Engineer: The target is a thioredoxin from an unclassified Parabacteroides, with the sequence MGTIHLNKESFAARVSDVLESGQWKYLGDKPAIIDFFATWCGPCQALAPTLDAAAERFADQIYVYKVDVDEEPELASLFNIRSIPTLLFVPMQGKPKINVGLMSKSDIDFAVKNVLLQK

The starting nanobody is QVQLQESGGGLVQAGGSLRLSCAASRSLNTIIAMNWYRQPPGMQRELVATIRASGSTDYADSVKGRFTISRDRARNTVYLQMNSLKPEDTGVYYCNAKDIYDDDEDDDGYWGQGTQVTVSS

Here is the predicted structure of the unmutated complex.
């Protein structure tokens, strides 16, 4: 399964209704990566194939989402996204973990295995 | 970590008004909810008002129409405007903040030290 774009409405349905509820409760049945990006961002474009490959490598175990920060300023503000790309790691339990900047394949795989898939 | 400092409490006569402030040590961007609680003398702490990341608010029935919670993101501050005060509003008022990234074990959030409000009849 490839990457899935989110807007505010699909974020509320697939990830969390935190903006309205005031409580972080993850709604997905698999943990997730959320890539905050913009279309003008060169490093975001450089990250995209690495992230696409991770989405295929872990297809049955995680979701990989993308949020365009120009289209979704409220989501970007909620997570205090100040530079892009930024990856948000969303475990099945507990609050999300953030990584600012590019990540290598090995960094992503380590984070998936140790933050998202470790029970 | 966020540190919260309440201010604006004091002694006021019934029918009067007070405005409480809760200053946060940093930006409120990642704060998903800010709450005011109060603890009346000899009673348990109770939720008074909530403002969420969306800006939506909720109030305890006992204060609806009299109290207003608001947020100033530029000043990292949340307020509780308390009008038409009654003696039963007497208590210690606490600010509470829940952050989206914080890994606290019980998800209880961050608490201020409290500010005393005393309403005389």

How does it sit?

Analyst: All structures and outcomes here are computed, not measured. Numbering is sequential along each chain. CDR1 lies against target V18, G22, Q23 and N80, and CDR2 follows target L19 to G22. CDR3 covers a hydrophobic patch including target W24, L78 and F79, with salt bridges to nearby K95 and K97. This design is the first reference.

Engineer: What does Y to D at position 101 do?

Analyst: Binder Y101 packs against target F79, L88, P96 and I98 and hydrogen-bonds to the F79 backbone. Predicted affinity falls sharply, and no reliable pose emerges. A short, charged side chain probably cannot replace a ring on this nonpolar surface.

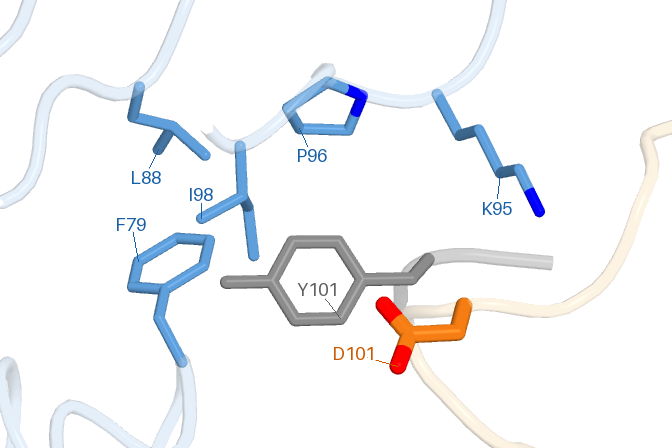
Y to D at position 101 near target F79, L88, P96 and I98, with the old side chain gray, the new one orange and target residues blue. In every panel, a dashed line is a polar contact in that particular model; the text counts only contacts that most of the models share.

Engineer: And I to M at position 100?

Analyst: Binder I100 rests on target W24, L78, F79 and P96. The candidate is expected to be a much weaker binder, and its placement is uncertain. Methionine is hydrophobic too, so the site may prefer a compact, branched shape.

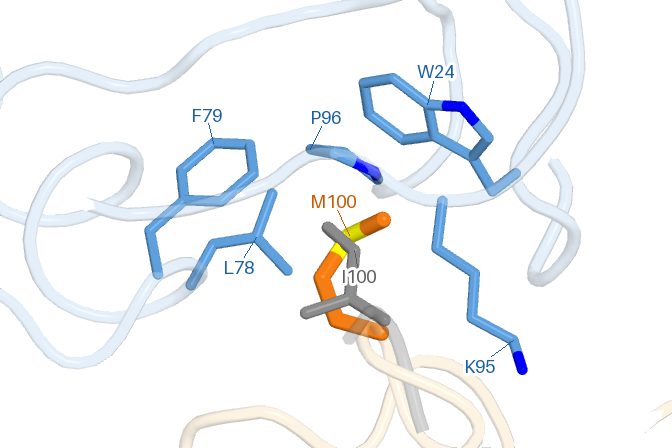
I to M at position 100, beside target W24, L78 and F79.

Engineer: What about A to Y at position 53 with I to V at position 100?

Analyst: Binder A53 touches only target L19, while I100 sits on the hydrophobic patch. Predicted affinity rises, making this the reference. Y53 keeps target L19, reaches E74 and L78, and hydrogen-bonds to S77 and the L78 backbone. V100 retains target W24 and F79. The ring plausibly fills unused space, though neither mutation is isolated.

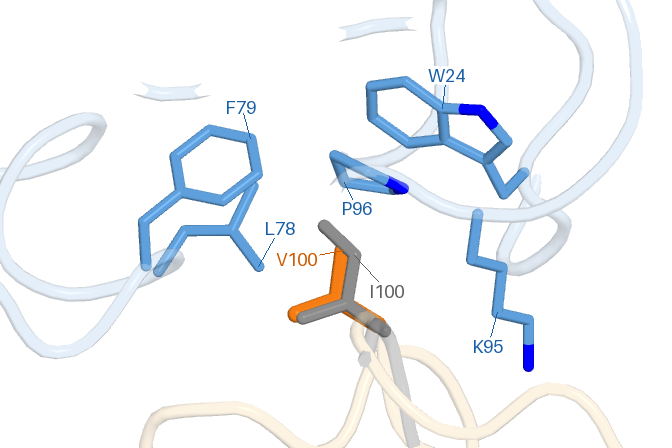
I to V at position 100, with target W24, L78, F79 and P96.

Engineer: Take N to Y at position 29, R to S at position 52 and S to M at position 54.

Analyst: Binder N29 grazes target S77, L78 and N80. R52 lies along target E20 to G22, bonding to the S21 backbone, and S54 hydrogen-bonds to target L19 and E20. Predicted affinity falls steeply, leaving no trustworthy pose. Disturbing CDR2's polar contacts may contribute, but blame cannot be assigned.

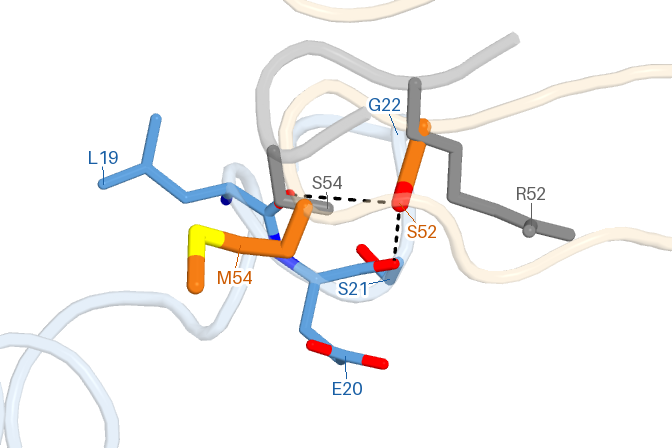
R to S at position 52 and S to M at position 54, along target L19 to G22.

Engineer: How does D to Y at position 103 fare?

Analyst: Binder D103 forms a salt bridge with target K97. A weaker binder is expected. Y103 packs on target W24 instead, and binder D99 and D107 lose their bonds to target K95. The ring may pull CDR3 away from that lysine.

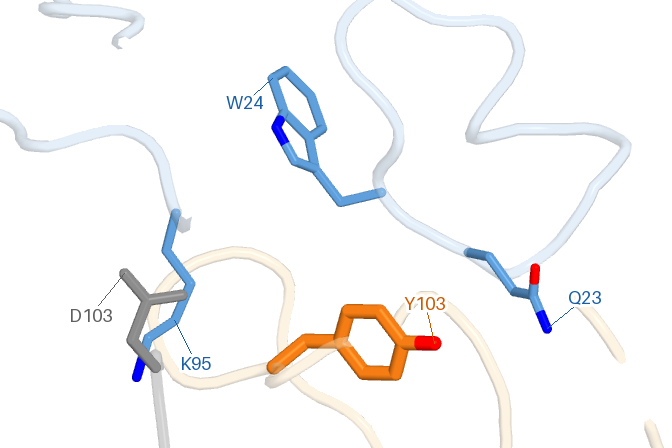
D to Y at position 103 near target Q23, W24 and K95, with the old binder laid onto the new pose.

Engineer: Suppose A to R at position 33 comes with D to R at position 102.

Analyst: Binder A33 rests on target G22, and D102 only brushes target K95. This candidate is expected to be a stronger binder and becomes the reference. R33 hydrogen-bonds to the backbone of target G22, while R102 stays peripheral. Binder Y53 gains a bond to target E74 but leaves L78. Glycine's accessible backbone may suit arginine, though the pair shares the credit.

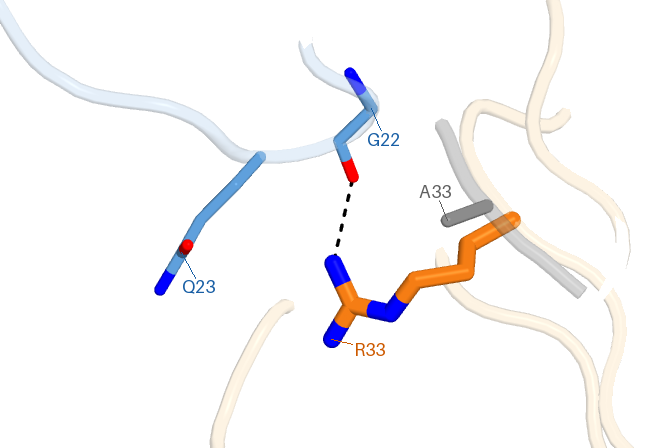
A to R at position 33, beside target G22 and Q23.

Engineer: What follows from Y to F at position 53 and Y to T at position 101?

Analyst: Binder Y53 touches target L19 and bonds to E74, while Y101 covers target F79, L88, P96 and I98. Predicted affinity falls a long way, without a dependable pose. Position 53 loses its hydroxyl and position 101 its ring. The latter seems the likelier cause, given the earlier result with aspartate.

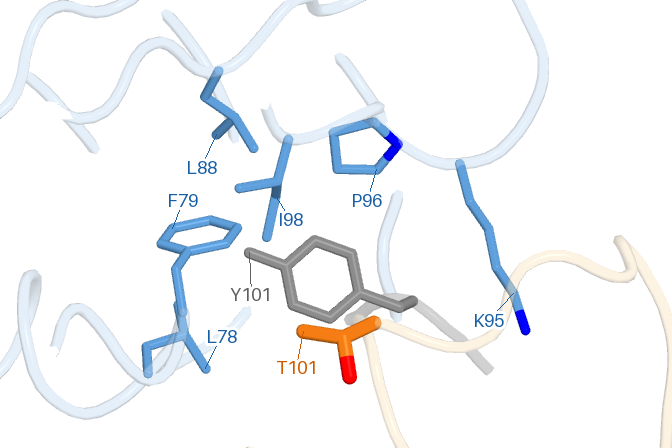
Y to T at position 101, among target F79, L88, P96 and I98.

Engineer: Consider Y to P at position 53, Y to D at position 101 and D to Q at position 104.

Analyst: The binder tyrosines hold those same contacts, and D104 scarcely reaches target K95. The candidate is expected to be a far weaker binder, and its pose is unresolved. Aspartate at 101 is already damaging alone, so little can be learned about the other mutations.

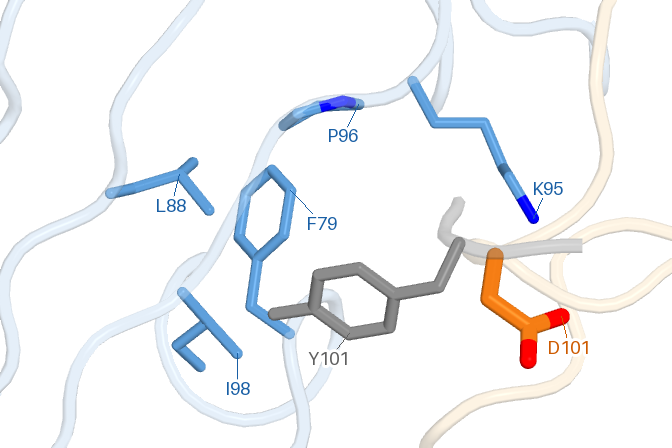
Y to D at position 101, facing target F79, L88, P96 and I98.

Engineer: And R to Y at position 52 alone?

Analyst: Binder R52 hydrogen-bonds to the backbone of target S21 and packs against G22. Predicted affinity falls. Y52 keeps the G22 contact but not the bond. A rigid ring may fit this loop poorly while offering nothing in return.

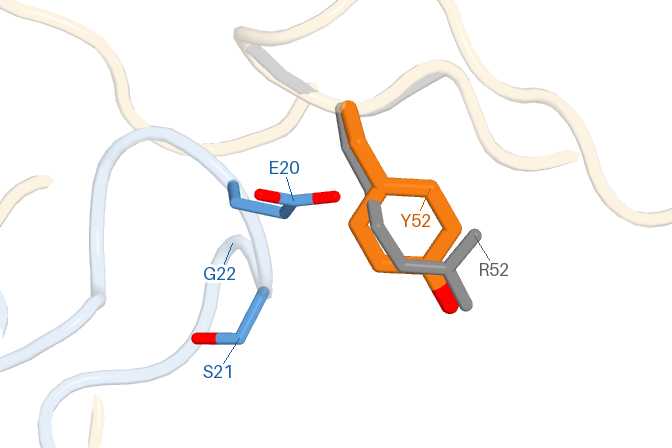
R to Y at position 52, next to target E20, S21 and G22.

Engineer: What about I to V at position 32 with R to K at position 33?

Analyst: Binder I32 lies on target V18, G22 and Q23, and R33 bonds to the G22 backbone. The prediction is for a weaker binder. V32 no longer reaches target Q23, and K33 touches G22 without the bond. Binder Y53 also loses its bond to target E74. Both replacements are shorter, so reach may matter.

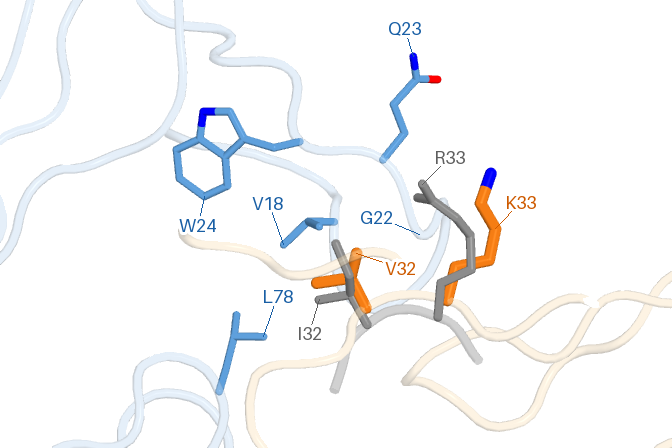
I to V at position 32 and R to K at position 33, near target V18, G22 and Q23.

Engineer: How about Y to F at position 101 with D to E at position 103?

Analyst: Binder Y101 bonds to the backbone of target F79 amid its packing. In this reference, D103 touches target Q23 and bonds to the W24 backbone. Predicted affinity falls heavily. F101 keeps target F79, P96 and I98 but loses L88 and the hydrogen bond, while E103 trades its contacts for a salt bridge to target K97. The tyrosine hydroxyl probably matters, though this pair cannot prove it.

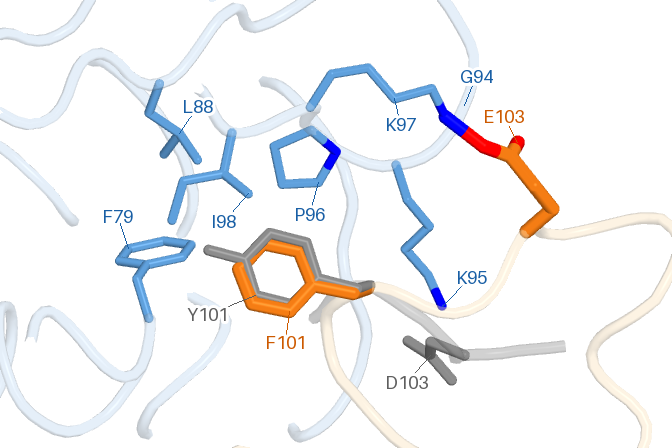
Y to F at position 101 and D to E at position 103, with target F79, L88, P96, K97 and I98.

Engineer: Take Y to A at position 53 and V to L at position 100.

Analyst: Binder Y53 contacts target L19 and E74, and V100 sits on target W24, L78 and F79. A much weaker binder is expected, with no convincing pose. Removing the ring presumably costs packing. Leucine, like methionine, also lacks the branch next to the backbone that valine and isoleucine share.

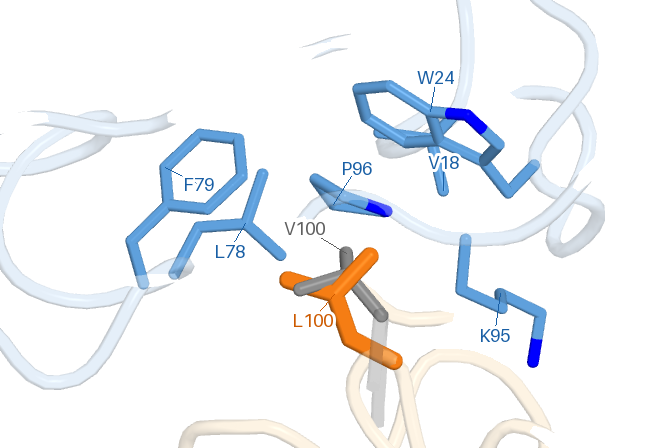
V to L at position 100, against target W24, L78 and F79.

Engineer: What happens with R to V at position 52, S to R at position 54 and D to Q at position 103?

Analyst: Binder R52 bonds to the backbone of target S21, S54 to that of E20, and D103 to that of W24. Predicted affinity rises, and the candidate becomes the reference. R54 forms salt bridges with target E20 and E74 and a backbone-to-backbone bond with L19. V52 packs on target S21 and G22, and Q103 on K97. Binder R33 picks up the bond to target S21, and Y53 exchanges its E74 bond for packing on L78. Pairing arginine with the glutamates is a plausible reason, but no mutation is isolated.

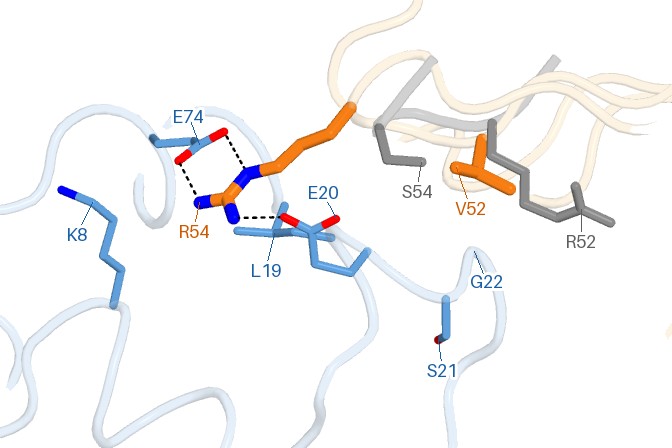
S to R at position 54 and R to V at position 52, near target L19, E20, S21, G22 and E74.

Engineer: And I to K at position 32 with D to P at position 99?

Analyst: Binder I32 covers target V18, G22 and Q23, while D99 has little contact with target K95. Predicted affinity falls drastically, and the binder cannot be placed reliably. Lysine may put charge where nonpolar packing is needed, and proline may distort CDR3.

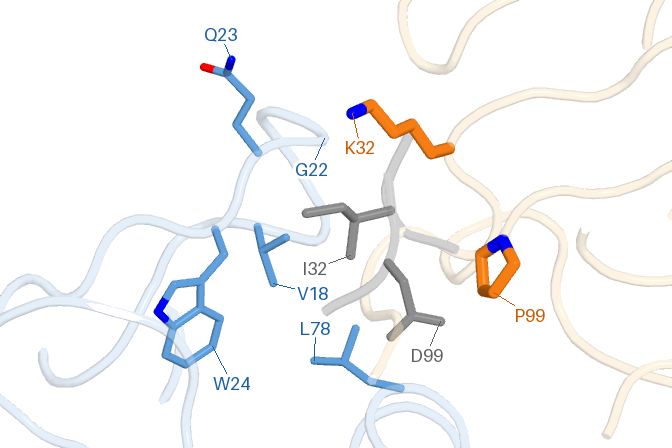
I to K at position 32 and D to P at position 99, with target V18, G22 and Q23.

Engineer: Consider I to L at position 32, Y to D at position 53 and D to N at position 99.

Analyst: Binder I32 and D99 sit as just described, and Y53 packs against target L19, E74 and L78. This is expected to be a far weaker binder, with its pose in doubt. Aspartate would remove the ring and could repel target E74, though the other mutations may contribute.

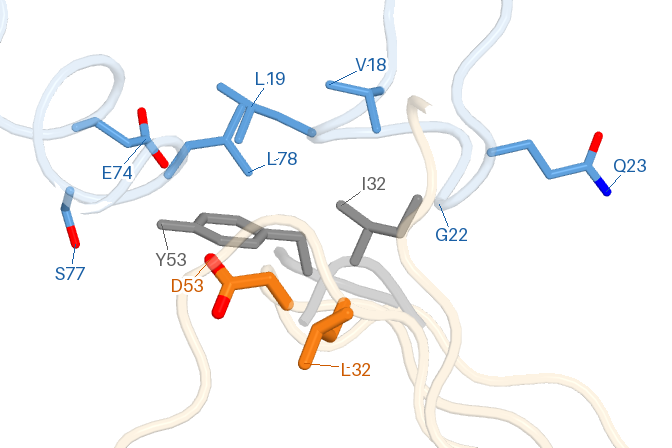
I to L at position 32 and Y to D at position 53 near target V18, L19, E74 and L78, with the candidate laid onto the earlier design's pose.

Engineer: What does K to D at position 98 do?

Analyst: Binder K98 has no consistent contact with the target. Predicted affinity rises, and this becomes the reference. D98 forms a salt bridge with target K95, although binder R33 loses its bond to target S21. The reversal probably turns an unhelpful positive charge into an attraction.

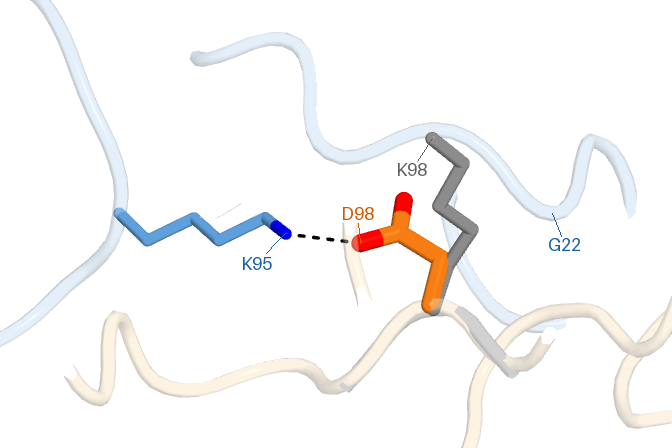
K to D at position 98, with target G22 and K95.

Engineer: Which design is best overall?

Analyst: That candidate, which carries R33, V52, Y53, R54, D98, V100, R102 and Q103. It has a confidently modelled interface and is expected to be a much stronger binder than the start. Its sequence is QVQLQESGGGLVQAGGSLRLSCAASRSLNTIIRMNWYRQPPGMQRELVATIVYRGSTDYADSVKGRFTISRDRARNTVYLQMNSLKPEDTGVYYCNADDVYRQDEDDDGYWGQGTQVTVSS

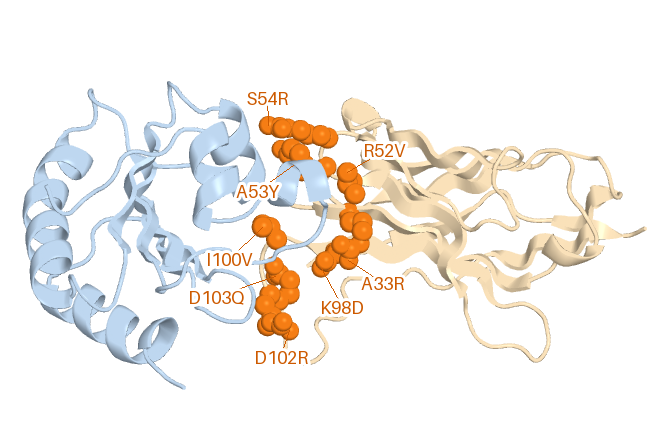
The whole final complex, with the target pale blue, the binder pale orange and side chains that differ from the start as orange spheres.

Engineer: So what does this target want from a binder?

Analyst: The predictions favor a hydrophobic core in CDR3: valine or isoleucine at 100 against target W24, L78 and F79, and tyrosine at 101, packing around target L88 and I98 while bonding to the F79 backbone. Binder I32 and R33 suit the target's G22 loop, and Y53 spans target L19, E74 and L78. Around these, complementary charges are favored, with binder R54 toward target E20 and E74, and binder D98 and D107 toward target K95.

The clearest things to avoid are aspartate at 101, methionine at 100, and tyrosine at 52 or 103. Every candidate that replaces binder I32, Y53 or Y101 also falls in predicted affinity, even with similar residues, though most of that evidence comes from combined mutations.